# A helical minibinder on a bacterial TlpA family protein disulfide reductase

The surface covered on this bacterial TlpA family protein disulfide reductase lay mainly along two helices: a hydrophobic one at the N-terminus and a more polar one at the C-terminus. An 88-residue minibinder laid its own two helices across them. All structures and binding changes described here are computed predictions, not experimental observations.

Target: MSLRSWTAALIVGFALSSPALAADKASDFTLRDLAGQEVRLAEQAGKVVVLSFWATWCGPCKEEMPHLSKMYNEKKAAGLVVLSISTDDARSASKVKPFIEKMGYTFPVLLDRESTVIGAYNPSKTLPFTVIVDRQGNIAHVASGYNPGDEVAIAQKVDALLAL

Starting binder: SIDELLIATIKYLLRKEKKMEKVLKKMEKEYEKLKDDIAKNPGNKKQNMNRLMEMEEDIREMRRRIKLHKIKIAIVIILSIITINMPD

Substitutions always refer to the binder. Each candidate was made from, and compared with, the current lead, initially the starting design.

## The N-terminal helix and the far end of the site

The first candidate, K72→Y, replaced a helix 2 lysine that lay against target F14 and A15 and hydrogen-bonded to their backbone and that of S17. It was predicted to be very harmful, and no reliable binding mode emerged. Lysine probably caps exposed carbonyls where the target helix ends, a job poorly suited to tyrosine.

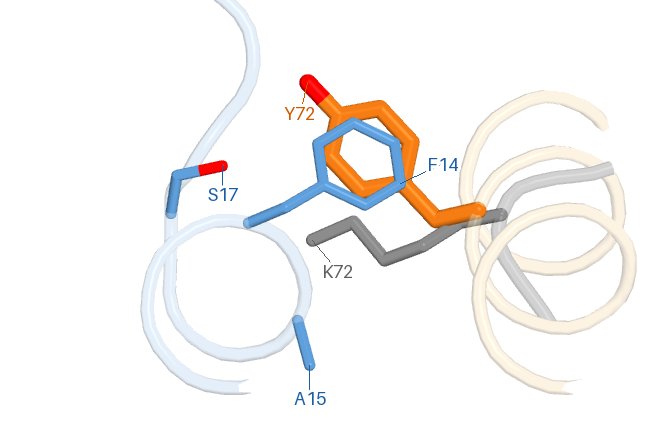
K72→Y, overlaid on the earlier pose, by target F14, A15 and S17, with the old side chain gray, the new orange and the target blue. Dashes in these pictures mark polar contacts in a single prediction; the text goes by what most predictions agree on, which may be fewer bonds.

D88→Y changed the binder's tail, which only grazed target R4. The prediction was that it was harmless. The tyrosine leaned on R4 and hydrogen-bonded to it, but a loose terminus may gain little from such contacts.

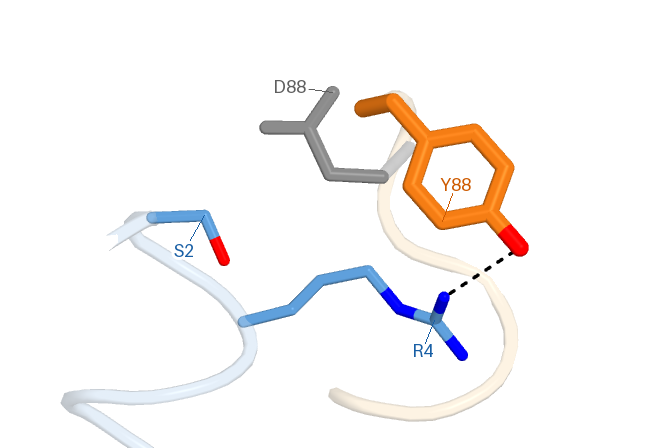
D88→Y near target S2 and R4.

I2→Y and V23→F enlarged two helix 1 residues, which touched target R4 and S5, and D159 and A163, respectively. Together they were predicted to be harmful. Y2 shifted to S5 and A8, F23 added A160, and binder E30 bonded to Q156. However, binder M20 and M27 lost their contacts and K26 its salt bridge to D159, suggesting that added bulk displaced the helix.

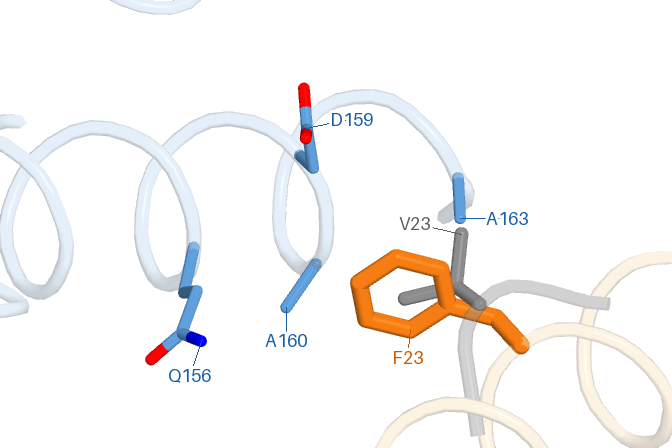
V23→F among target Q156, D159, A160 and A163.

L79→S shrank a helix 2 residue resting on target I11, and was predicted to be harmless. Serine still reached I11, so a large hydrophobe seemed unnecessary.

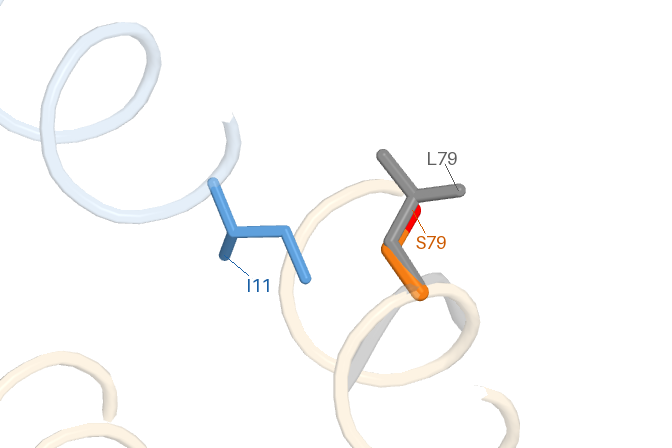
L79→S beside target I11.

Y12→A and K26→Y removed a ring lying on target L16 and the salt bridge to target D159. This pair was predicted to be harmful. Neither replacement kept a stable contact, and binder K19 and M20 left A163. Either lost anchor could have been responsible.

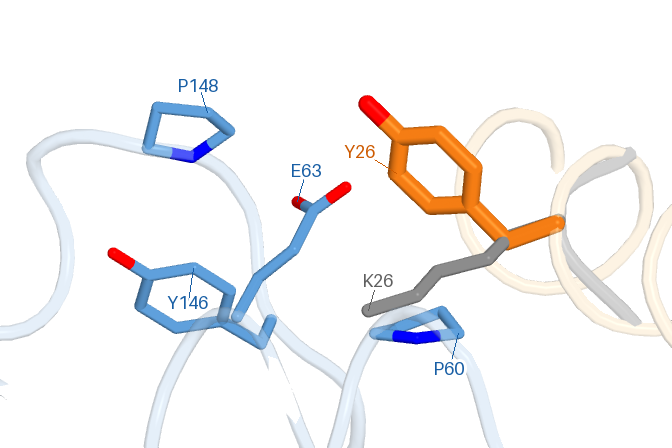
K26→Y, with the old binder overlaid on the new pose, and target P60, E63, Y146 and P148.

K16→H, M20→S and M27→E altered residues touching target L164, A163 and Q156, respectively, and came with K72→Y at the end of the N-terminal helix. A harmful effect was predicted, with no trustworthy pose. K72→Y alone could account for that, so little was learned about the others.

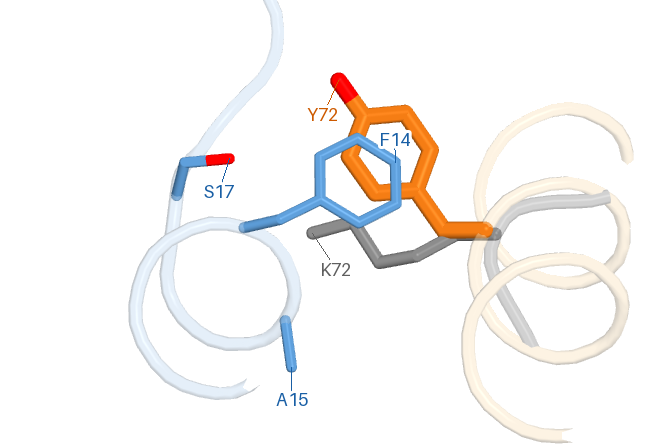
K72→Y, superposed on the earlier pose, near target F14, A15 and S17.

I2→S and V23→K changed the contacts with target R4/S5 and D159/A163, while Q47→N and S80→W changed residues that skimmed N147/D150 and I11. The set was predicted to be severely harmful. The binder's placement became uncertain; losing two hydrophobic contacts was one plausible cause.

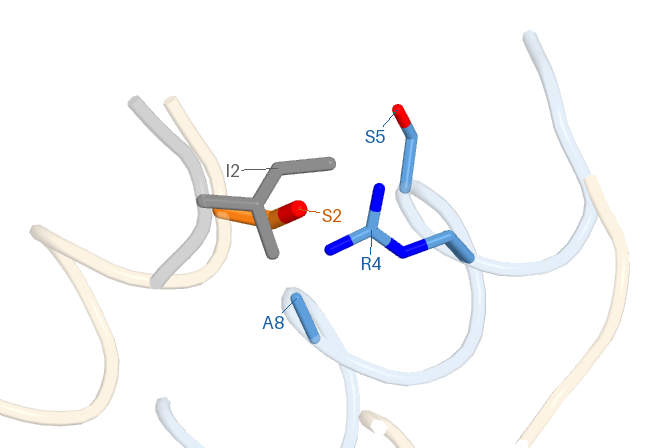
I2→S, placed on the earlier pose, by target R4, S5 and A8.

V23→H again replaced the valine on target D159 and A163, accompanied by Q47→L, S80→F and I84→Q, at positions marginally touching N147/D150, I11 and R4. This too was predicted to be very harmful, and gave no dependable pose. Each candidate enlarging position 23 had lost ground, hinting at limited room, though none changed it alone.

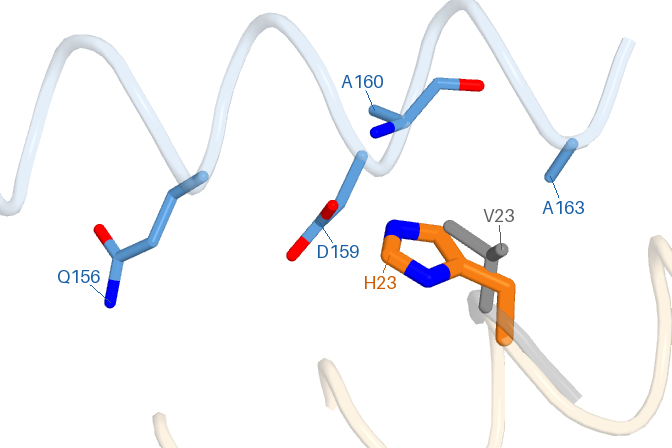
V23→H with target Q156, D159, A160 and A163.

V76→I and T83→H enlarged the helix 2 residues that sat on target F14 and A15 and hydrogen-bonded to T7. The combination was predicted to be harmful. I76 kept its partners, and H83 kept the bond while reaching R4 and A8. Only binder I2's contact with R4 disappeared, so the contacts offered little explanation.

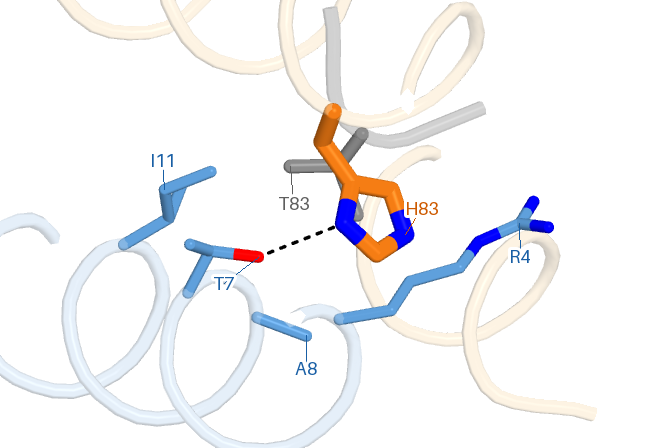
T83→H among target R4, T7, A8 and I11.

## The C-terminal helix and the backbone near F14

R65→H replaced a helix 2 arginine lying against the target's terminal L164. It was predicted to be helpful and became the current lead. Histidine kept that contact, while binder K19 drew back from A163. A compact, mostly neutral ring may suit leucine better than a long charged chain, although no added contact showed why.

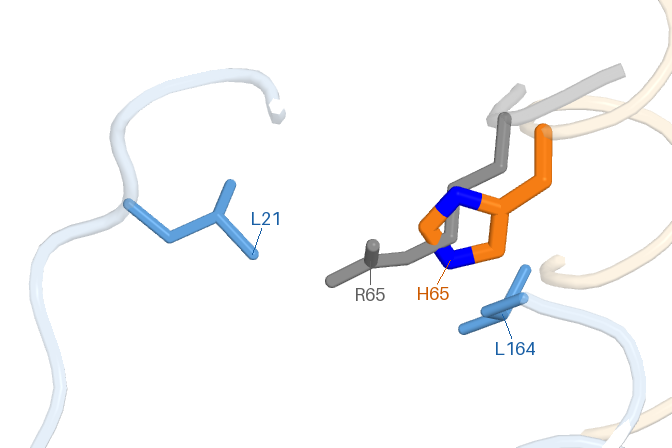
R65→H near target L21 and L164.

M53→K changed a residue with no lasting target contact, and D58→T one that by now only brushed target Q156 and K157. Predicted to be helpful, both were carried forward. T58 settled against those two residues and binder M27 gained a backbone hydrogen bond to Q156, though binder K16 lost one to L164. Threonine's methyl group may fit their aliphatic stems, but K53, still away from the target, could also have contributed.

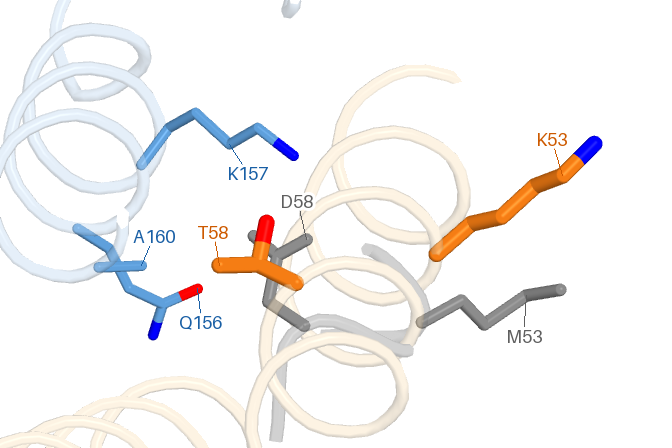
D58→T and M53→K, with target Q156, K157 and A160.

E54→F put a ring where glutamate scarcely met target H141 and A153. It was predicted to be harmless, and was not retained. Phenylalanine covered H141, A153, I154 and K157, yet the broader contact brought no evident gain.

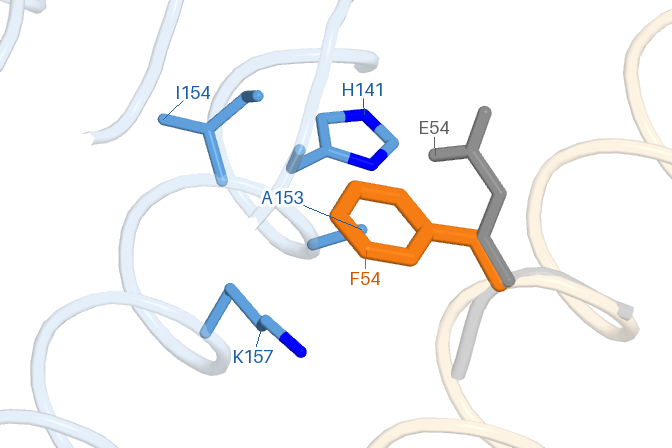
E54→F against target H141, A153, I154 and K157.

E61→D shortened the salt-bridge partner of target K157, and K72→E reversed the charge facing the backbone of F14, A15 and S17. The result was predicted to be harmful. D61 kept its bridge, but E72 lost the hydrogen bonds, and binder I75 and V76 left F14 and A15, respectively. Position 72 was the likelier cause, since a carboxylate cannot donate to carbonyls.

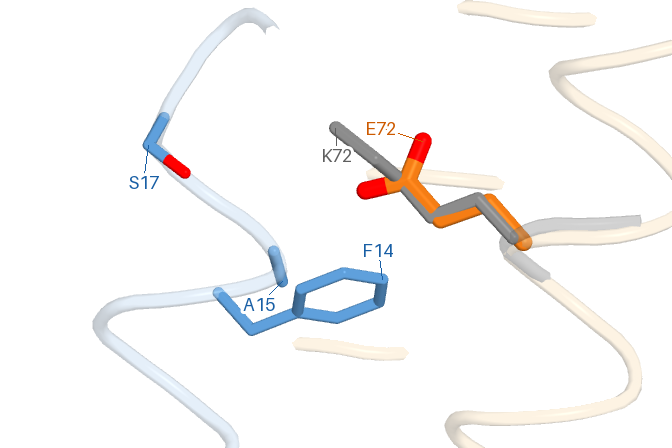
K72→E by target F14, A15 and S17.

K11→E and L34→A, both away from the target, were combined with M27→N, where methionine touched target Q156 and A160, and E54→F, at the edge of H141 and A153. The set was predicted to be helpful, and all four entered the current lead. N27 added a hydrogen bond to the Q156 backbone, F54 covered the same patch as before, and binder Q47 and R51 engaged N147 and D150. Since F54 alone had been neutral, the gain probably needed at least one of the other substitutions.

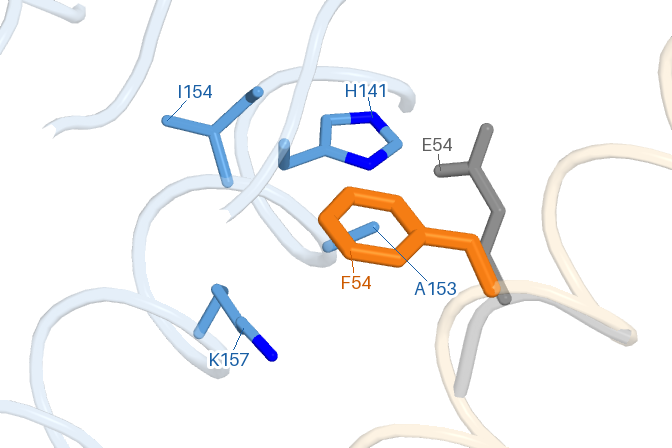
E54→F with target H141, A153, I154 and K157.

## Along helix 1 and around the H141 patch

D3→A, L6→I and L13→R changed residues that paired with target R4, lay on A8 and I11, and touched A15, respectively; K19→P changed one barely reaching L162 and A163. They were predicted to be harmful together. R13 bonded to the backbone of target A15, L16 and S17, but the salt bridge at position 3, the I11 contact at position 6 and K72's bond to A15 were lost. Arginine may have competed with K72, and proline may have distorted helix 1.

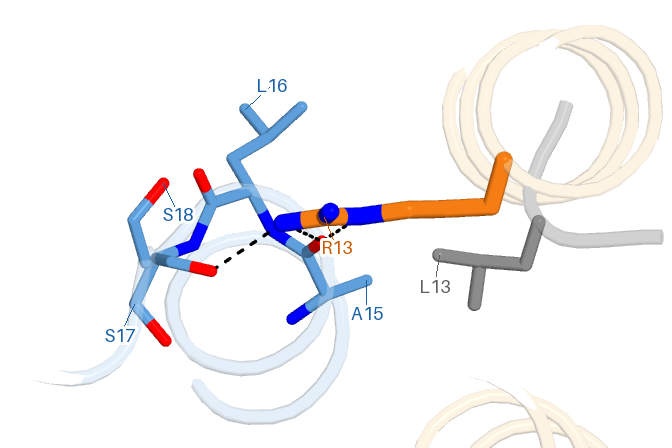
L13→R near target A15, L16, S17 and S18.

Q47→E altered the hydrogen-bond partner of target N147, and F54→R the ring on H141, A153, I154 and K157. The prediction was again harmful. E47 touched N147 without bonding, R54 retained only H141, and binder E30 approached the like-charged D159. Arginine probably suited this partly hydrophobic patch beside K157 poorly, though the lost bond may also have mattered.

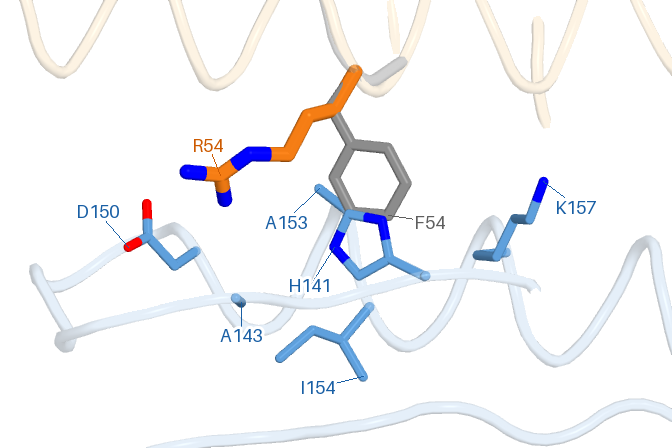
F54→R among target H141, A143, D150, A153, I154 and K157.

Y31→E and I84→M changed residues on the fringes of target Q156 and R4. They were predicted to be harmless. Both remained peripheral, which presumably explained the tolerance.

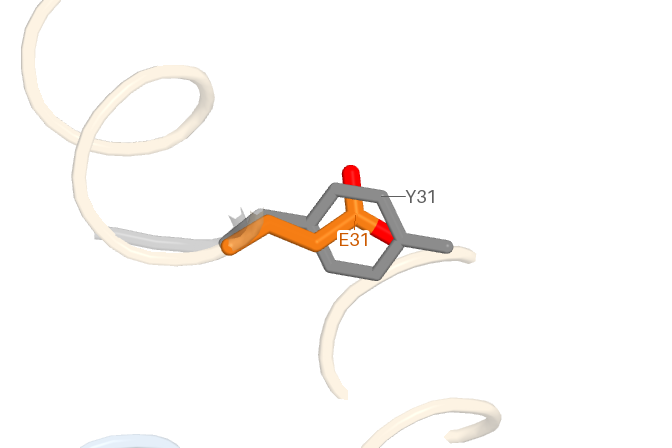
Y31→E, with no target residue close enough to show.

N27→L replaced the asparagine bonded to target Q156, together with I84→M near R4. This was also predicted to be harmless, leaving the current lead in place. Leucine kept the contact and the bond made by its own backbone, but lacked the side-chain bond; binder M20 left A163, and E30 neared D159. The asparagine's extra bond thus appeared dispensable.

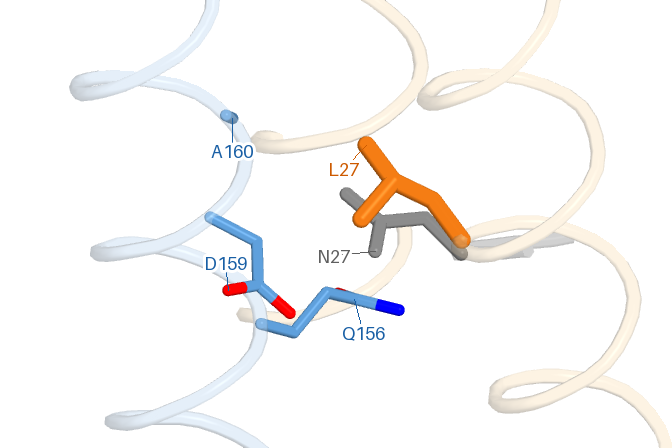
N27→L beside target Q156, D159 and A160.

## What the target surface wants

The best design carried K11→E, M27→N, L34→A, M53→K, E54→F, D58→T and R65→H. It was predicted to bind far better than the start, with a confidently modelled interface.

Final binder: SIDELLIATIEYLLRKEKKMEKVLKKNEKEYEKAKDDIAKNPGNKKQNMNRLKFMEETIREMRRHIKLHKIKIAIVIILSIITINMPD

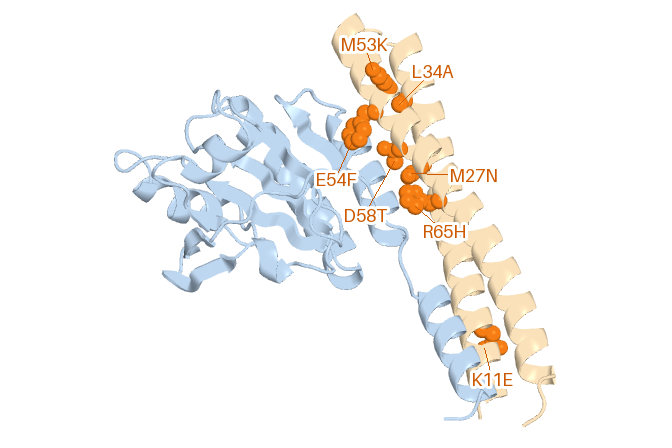
The final complex, with the target pale blue, the binder pale orange and side chains differing from the start as orange spheres.

At the target's N-terminal helix, the predictions favored lysine at binder position 72, bonding to the backbone of F14, A15 and S17. Around it, binder L5, L6, Y12, L13, I75 and V76 covered the hydrophobic face, while D3 paired with target R4.

Along the C-terminal helix, they favored histidine over arginine at 65, the only gain traced to a single substitution. Evidence from combinations supported a small hydrophobe at 23, lysine at 26 opposite target D159, threonine at 58, glutamine at 47 beside target N147, and phenylalanine rather than arginine at 54. Positions 27, 31, 79, 84 and 88 tolerated the changes described as harmless.

The predictions argued most clearly against tyrosine at 72 and, less directly, against an acid there, bulk at 23 and proline within helix 1. Extra contacts alone did not reliably improve predicted binding, particularly when existing ones were lost.